Client: How does a nanobody grip exposed strands where aromatic and aliphatic side chains lie beside charged loops? The target is a glyoxalase/bleomycin resistance protein/dioxygenase.

Target sequence: MVRQIAPLFFTVDIPRTLAYYKEKLGFECLGTWQDPPVYAIVARDRQVIHFRCAPPPTPNPDKYRDELLDAYLFVEDADALYAEYAAQGVEFTRGVANMPWHSREFVVKDCDGRLLAFGANL

Starting nanobody: QVQLQESGGGLVQAGGSLRLSCTYSGQAFLILSLGWFRQAPGKERETVATIMTIIGDTQYADAVKGRFTISRDNAKDTVYLEMNSLKPEDTAVYYCASRDYTDEGKVKMNWGQGTQVTVSS

Predicted complex (target, then binder):
């Protein structure tokens, strides 16, 4: 039985990434390892993201044209979260809207250019 | 909650070797790390060695670097401490611990009951 799944993202600047995820996206840091940190774990609502200090892979050149997501977060209230993130000055590549696949969702561009979708069932 | 039980402590002469074992069971949302700690009489509990559960990264106190090795057997839910070149100053109660992210959304340390290691000169 698969118990959990969590993305592992690469960043060359773990402290900056932790600050962004805490201050903009409402995650808390569960821990860092070594000094300077080479690995970190953040969580929100028991959903976990891992960060490793490494150069990110070269993105697909069509990433932003084709909206090649790095993660999809299923949420209970997309409008409330969208409003929270807008108040924090989060960069959106797609504003909150109803989609043809029965989802109300938006897309965030994070501090390292990752695309995170947040969606709720209609 | 994670539960831990240590074994393998005892009396050993200086320069000798000993292996501690710790089995862990129960549930946490996510076990972040496992480690060994020790407490000598009249002193504070101190970190000896830790292992990160996700990537296997290890860290050691300076006093034990090169002499102690932490390792993990995921199939047996067991973490080990191999102690070589033991010195009388290594005498302590050794505790296994886990650092967990709980179902309540908190980071918590869970401790075993400890096992005595005594190094005679």
């Amino acid at each position: 039985m698969v118990r959990q799944i969590a993305p592992l993202f690469f960043t060359v600047d773990i402290p900056r990434t932790l600050a962004y995820y805490k201050e903009k996206l409402g995650f808390e840091c569960l821990g860092t390892w070594q000094d300077p940190p080479v690995y970190a774990i953040v969580a929100r609502d028991r959903q976990v993201i891992h960060f490793r200090c490494a150069p990110p892979p070269t993105p697909n050149p069509d990433k932003y044209r084709d909206e090649l997501l790095d993660a999809y977060l299923f949420v209970e209230d997309a409008d409330a979260l969208y409003a929270e993130y807008a108040a924090q000055g989060v960069e959106f590549t797609r504003g909150v809207a109803n989609m043809p696949w029965h989802s109300r969702e938006f897309v965030v561009k994070d501090c390292d250019g990752r695309l995170l979708a947040f969606g709720a069932n209609l | 909650q994670v539960q831990l039980q240590e074994s393998g402590g005892g009396l050993v002469q200086a320069g000798g070797s000993l292996r501690l074992s710790c089995t862990y069971s129960g549930q946490a949302f996510l076990i972040l790390s496992l480690g060994w700690f020790r407490q000598a009489p009249g002193k504070e509990r101190e970190t000896v060695a830790t292992i990160m559960t996700i990537i296997g990264d290890t860290q050691y106190a300076d006093a034990v670097k090169g002499r102690f090795t932490i390792s993990r057997d995921n199939a047996k839910d067991t973490v080990y401490l191999e102690m070589n070149s033991l010195k009388p100053e290594d005498t302590a109660v050794y505790y296994c611990a886990s650092r967990d992210y709980t179902d309540e959304g908190k980071v918590k340390m869970n401790w075993g009951q400890g096992t005595q290691v005594t190094v005679s000169s």

Consultant: It has to cover greasy surface while satisfying the polar groups nearby. All structures and binding effects here are predictions, not experimental findings. Numbering runs sequentially along each chain, without an antibody scheme, and substitutions are always in the binder.

Client: The first trial changes arginine 99 to lysine, aspartate 103 to tyrosine and glycine 105 to glutamate. Originally, Arg99 hydrogen-bonds to the target's Leu30 backbone, Asp103's backbone bonds to target Arg46, and Gly105 grazes target Glu28. Does the variant lose predicted affinity?

Consultant: No, it gains predicted affinity, and all three carry forward. Lys99 loses its bond, Tyr103 keeps the backbone bond, and Glu105 forms a salt bridge with target Arg46, despite lying near target Asp45. That pairing may help, though no substitution is isolated.

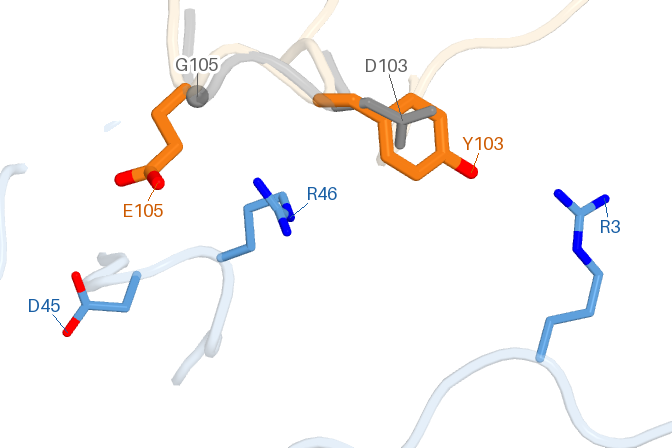
Glycine 105 to glutamate and aspartate 103 to tyrosine near target Asp45 and Arg46, with old side chains gray, new ones orange and target residues blue. Dashes in these pictures mark polar contacts in a single prediction; the text goes by what most predictions agree on, which may be fewer bonds.

Client: Next come phenylalanine 29 to leucine, serine 33 to threonine and tyrosine 103 to aspartate. Phe29 rests against target Gln4 and Arg46, Ser33 brushes target Trp33, and Tyr103 has that backbone bond. What is the expected outcome?

Consultant: It is predicted to be comparable to the best design so far, which stays. Leu29 keeps only target Arg46, Thr33 changes little, and Asp103 loses the bond. New packing elsewhere, on target Gln34, Tyr39 and Val48, may compensate.

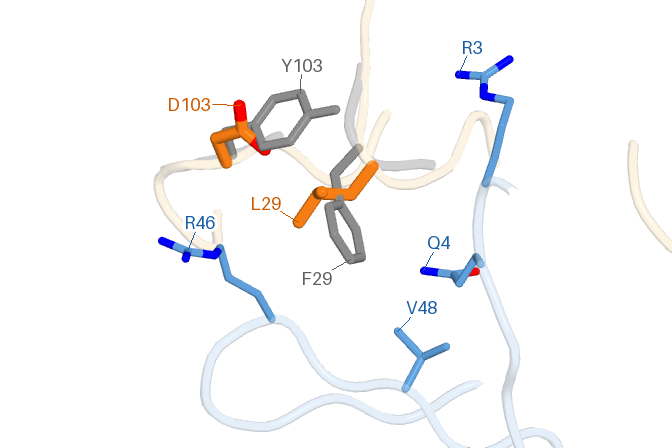
Phenylalanine 29 to leucine and tyrosine 103 to aspartate near target Gln4 and Arg46.

Client: Take phenylalanine 29 to tyrosine and aspartate 57 to isoleucine. Phe29 meets target Gln4 and Arg46, while Asp57 hydrogen-bonds to target Gln34. Improvement or regression?

Consultant: A predicted improvement, and both are kept. Tyr29 adds a bond to the target's Arg46 backbone, as does binder Tyr101. Ile57 covers target Trp33, Gln34 and Tyr39, while binder Thr58 and Gln59 take over bonding to Gln34. An added hydroxyl and a greasy side chain beside aromatic rings plausibly both contribute.

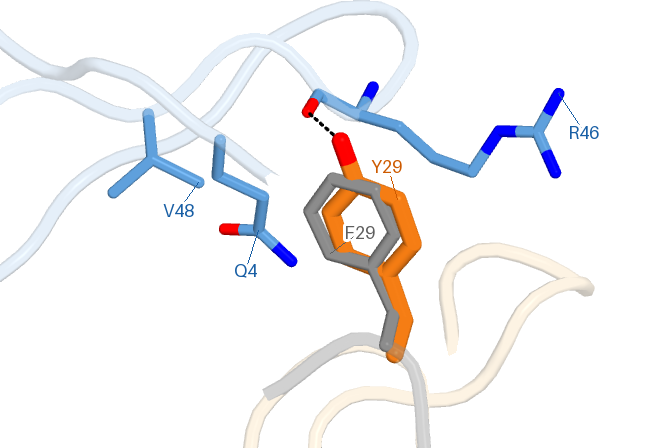
Phenylalanine 29 to tyrosine near target Gln4, Arg46 and Val48.

Client: Now threonine 53 to alanine, isoleucine 54 to threonine and isoleucine 55 to alanine. Thr53 has no steady contact, Ile54 skims target Ile41 and His50, and Ile55 lies against target Tyr39. Is predicted affinity lost?

Consultant: No, modelled affinity rises, and all three stay. Ala53 remains out of contact, Thr54 skims target His50, and Ala55 still meets Tyr39. Binder Ile57 gains target Val38, although binder Tyr101 loses its hydrogen bond. Smaller side chains may let the CDR2 loop settle better.

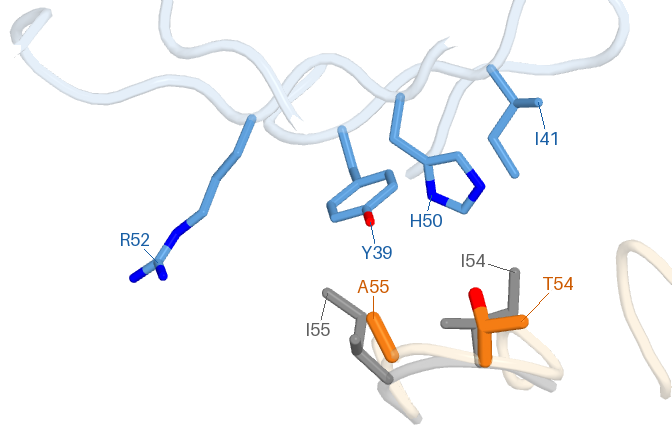
Isoleucine 55 to alanine and isoleucine 54 to threonine near target Tyr39, Ile41 and His50.

Client: What is expected from tyrosine 29 to phenylalanine, isoleucine 57 to glutamate and glutamate 105 to glycine? Tyr29 bonds to target Gln4 and Arg46, Ile57 covers target Gln34, Val38 and Tyr39, and Glu105 adjoins target Asp45 and Arg46.

Consultant: Binding is expected to be severely impaired. Phe29 packs without hydrogen bonds, Glu57 retains only target Val38, and Gly105 makes just glancing contacts. Lost bonds and a charge against nonpolar surface could both cost.

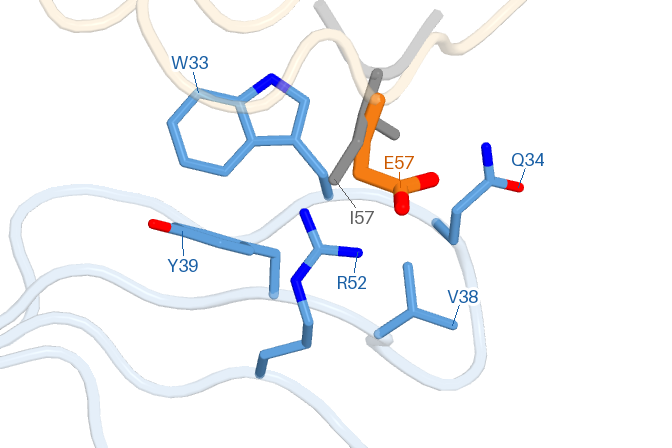
Isoleucine 57 to glutamate near target Gln34, Val38 and Tyr39.

Client: Consider lysine 99 to tyrosine and glutamate 105 to tyrosine. Lys99 grazes target Leu30 and Gly31, and Glu105 sits against target Asp45 and Arg46. Does modelled binding improve or regress?

Consultant: A large regression is predicted. Tyr99 bonds to the target's Leu30 backbone and Tyr105 keeps both neighbors, but binder Tyr103 loses its bond to target Arg46. Two bulky rings may displace the CDR3 loop.

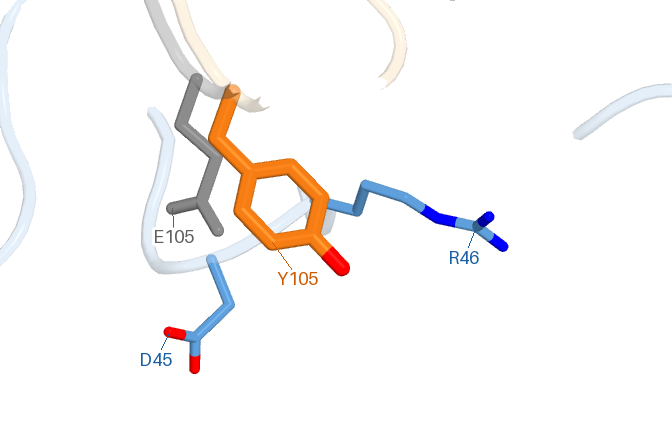
Glutamate 105 to tyrosine near target Asp45 and Arg46.

Client: Does predicted affinity fall with tyrosine 29 to histidine and tyrosine 101 to phenylalanine? Tyr29 engages target Gln4 and Arg46, and Tyr101 lies across target Leu30, Ala43 and Arg46.

Consultant: Yes, computed affinity falls sharply. His29 keeps both hydrogen bonds, losing only packing on target Gln4, and Phe101 keeps its partners. These contacts don't explain so large a drop.

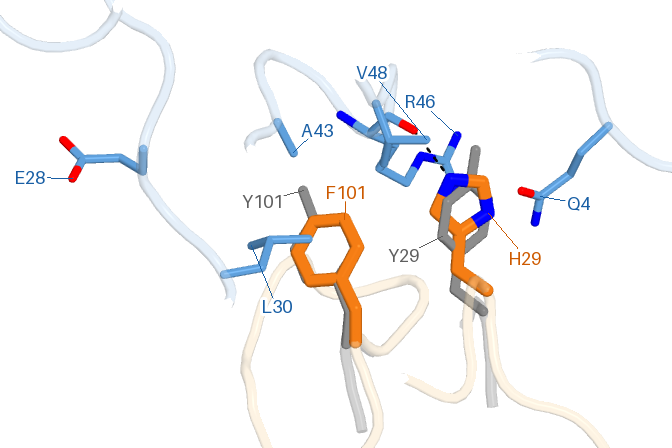
Tyrosine 101 to phenylalanine and tyrosine 29 to histidine near target Gln4, Leu30 and Arg46.

Client: Next are tyrosine 29 to proline, serine 33 to glutamine and isoleucine 57 to leucine. Tyr29 holds target Gln4 and Arg46, Ser33 now hydrogen-bonds to target Trp33, and Ile57 spans target Gln34, Val38 and Tyr39. What is the forecast?

Consultant: It is predicted to be much weaker than the best design so far. Gln33 keeps the bond, but Pro29 loses steady contact and Leu57 retains only target Tyr39, suggesting that both CDR1 and CDR2 lose grip.

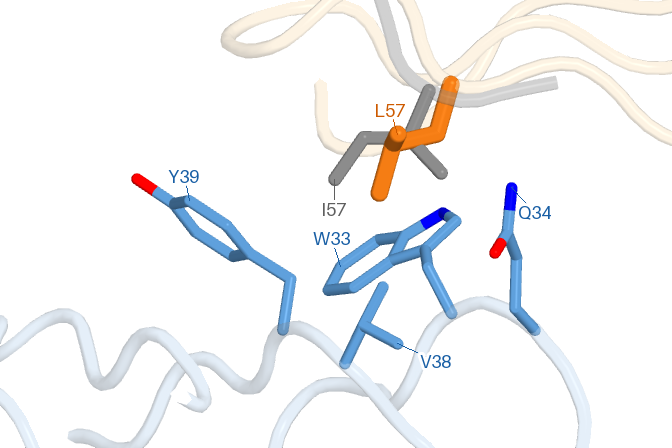
Isoleucine 57 to leucine near target Gln34, Val38 and Tyr39.

Client: And serine 33 to glutamine with threonine 58 to leucine? Ser33 bonds to target Trp33, and Thr58's backbone to target Gln34. Improvement or regression?

Consultant: Neither; predicted binding is on par, and the pair isn't adopted. Both bonds survive, though binder Ile57 loses target Val38. A backbone bond can presumably tolerate a different side chain, and Gln33 looks an unlikely cause of the previous drop.

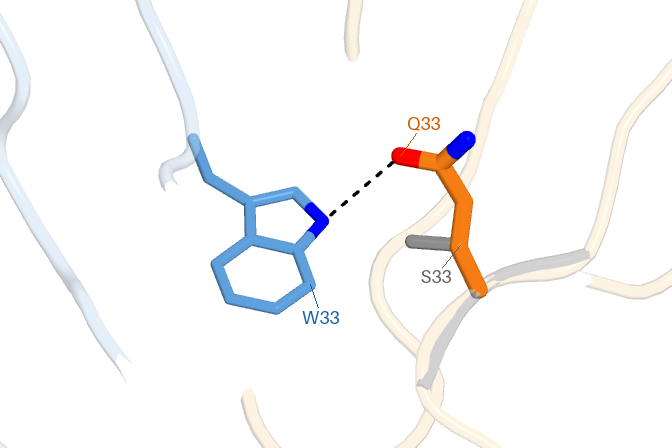
Serine 33 to glutamine beside target Trp33.

Client: Take tyrosine 29 to phenylalanine, leucine 32 to tyrosine and tyrosine 101 to phenylalanine. Both original tyrosines touch target Arg46, while Leu32 nestles among target Leu30, Trp33 and Ile41. Is computed affinity lost?

Consultant: Yes, a heavy loss is predicted, with no reliable bound arrangement to inspect. Crowding at position 32 or the missing hydroxyls are only possible explanations.

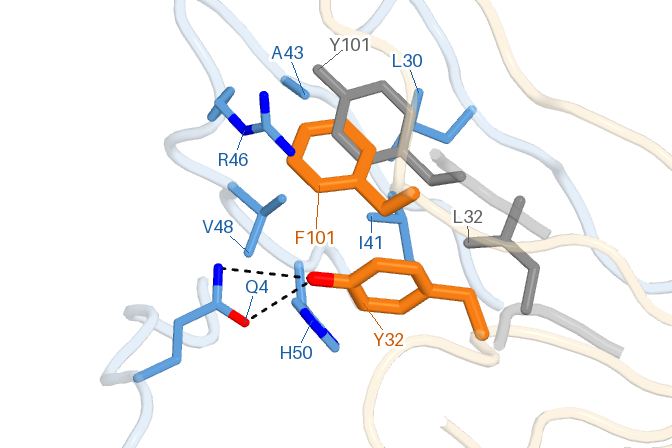
Tyrosine 101 to phenylalanine and leucine 32 to tyrosine near target Leu30, Ile41 and Arg46.

Client: What should follow from tyrosine 29 to alanine, isoleucine 57 to leucine and tyrosine 103 to phenylalanine? Both tyrosines bond to target Arg46, and Ile57 spans target Gln34, Val38 and Tyr39.

Consultant: Predicted binding is greatly impaired. Ala29 scarcely reaches target Gln4, Phe103 rests on target Arg46 without the bond, and Leu57 loses target Gln34, as does binder Gln59. Binder Leu30 shifts from target Val48 to Ile41. The lost hydrogen bonds probably matter.

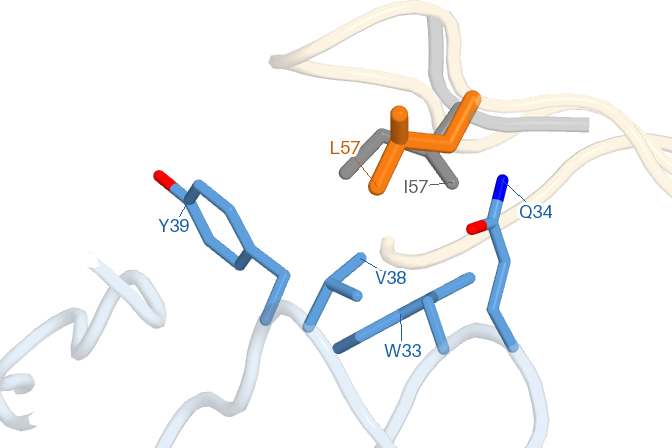
Isoleucine 57 to leucine near target Gln34, Val38 and Tyr39.

Client: Next come threonine 54 to leucine, lysine 99 to phenylalanine and tyrosine 101 to phenylalanine. Thr54 brushes target His50, Lys99 grazes target Leu30 and Gly31, and Tyr101 covers target Leu30, Ala43 and Arg46. Improvement or regression over the best design so far?

Consultant: A large predicted regression. The nanobody can't be placed with confidence, so blaming the added greasy bulk remains a guess.

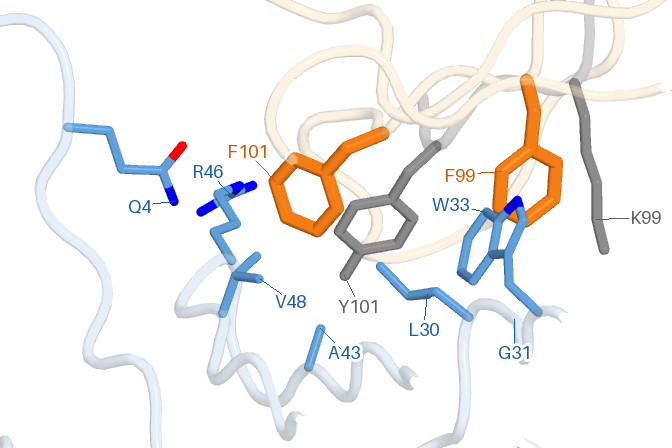
Tyrosine 101 to phenylalanine and lysine 99 to phenylalanine near target Leu30, Gly31 and Arg46.

Client: Now tyrosine 29 to aspartate, threonine 58 to tyrosine and glutamate 105 to tyrosine. Tyr29 and Glu105 both meet target Arg46, and Thr58's backbone bonds to target Gln34. Does modelled affinity drop?

Consultant: Yes, steeply in the prediction, and no dependable complex emerges. Disturbing two partners of target Arg46 may be responsible.

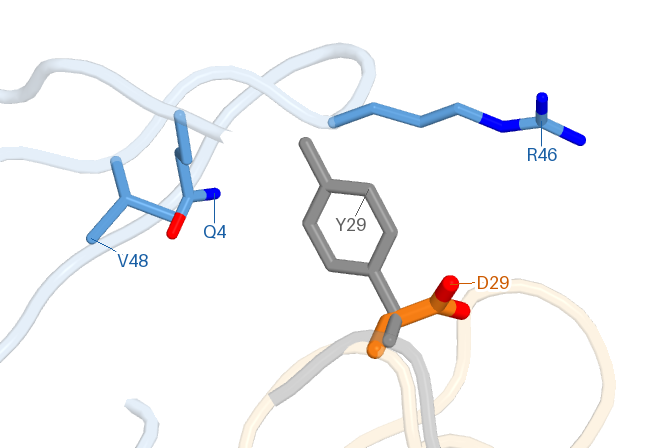
Tyrosine 29 to aspartate near target Gln4, Arg46 and Val48.

Client: What is expected of tyrosine 29 to phenylalanine, leucine 30 to aspartate and serine 33 to threonine? Tyr29 bonds to target Gln4 and Arg46, binder Leu30 touches target Val48, and Ser33 bonds to target Trp33.

Consultant: Predicted binding is far weaker. Thr33 keeps its bond, Phe29 loses both, and Asp30 trades nonpolar packing for a bond to target Gln4, apparently too little compensation.

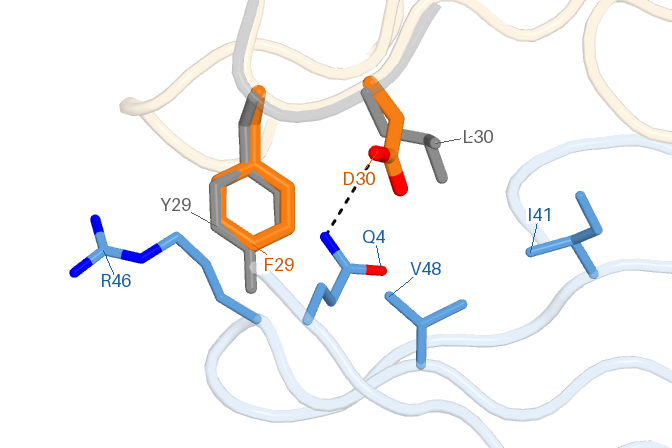
Tyrosine 29 to phenylalanine and leucine 30 to aspartate near target Gln4, Arg46 and Val48.

Client: Consider lysine 99 to histidine and tyrosine 101 to histidine. Lys99 skims target Leu30 and Gly31, while Tyr101 covers target Leu30, Ala43 and Arg46. Improvement or regression?

Consultant: A large computed regression, without a trustworthy pose. A smaller, more polar ring at 101 may cover that patch poorly, but there are no contacts to confirm it.

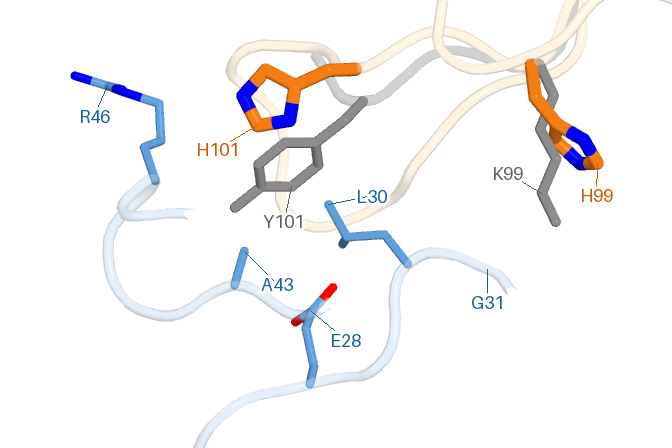
Tyrosine 101 to histidine and lysine 99 to histidine, laid onto the earlier design's pose, near target Leu30, Ala43 and Arg46.

Client: Which design is best overall?

Consultant: The fourth trial's, carrying Tyr29, Ala53, Thr54, Ala55, Ile57, Lys99, Tyr103 and Glu105. Its predicted binding is far better than the start's, with moderate confidence in the interface.

Final sequence: QVQLQESGGGLVQAGGSLRLSCTYSGQAYLILSLGWFRQAPGKERETVATIMATAGITQYADAVKGRFTISRDNAKDTVYLEMNSLKPEDTAVYYCASKDYTYEEKVKMNWGQGTQVTVSS

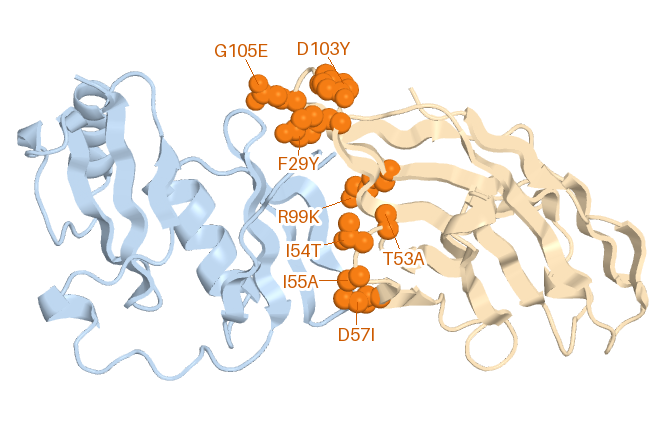
The final complex, with the target pale blue, the binder pale orange and side chains that differ from the start as orange spheres.

Client: What does this target want from a binder?

Consultant: The predictions favor surrounding target Arg46 with a hydrogen-bonding tyrosine at binder position 29, tyrosine at 101, the backbone of 103 and glutamate at 105, although the early salt bridge doesn't persist. They favor nonpolar cover on the strands: binder Leu32 and Met52 over target Trp33 and Ile41, binder Leu30 on target Val48, and binder Ile57 on target Val38 and Tyr39. Small residues suit binder positions 53 to 55, while 58 and 59 bond to target Gln34.

The predictions disfavor replacing binder Tyr29 or Tyr101, acids at 30 or 57, leucine at 57, and rings at 99 or 105. Because substitutions always come in groups, each individual preference remains an inference.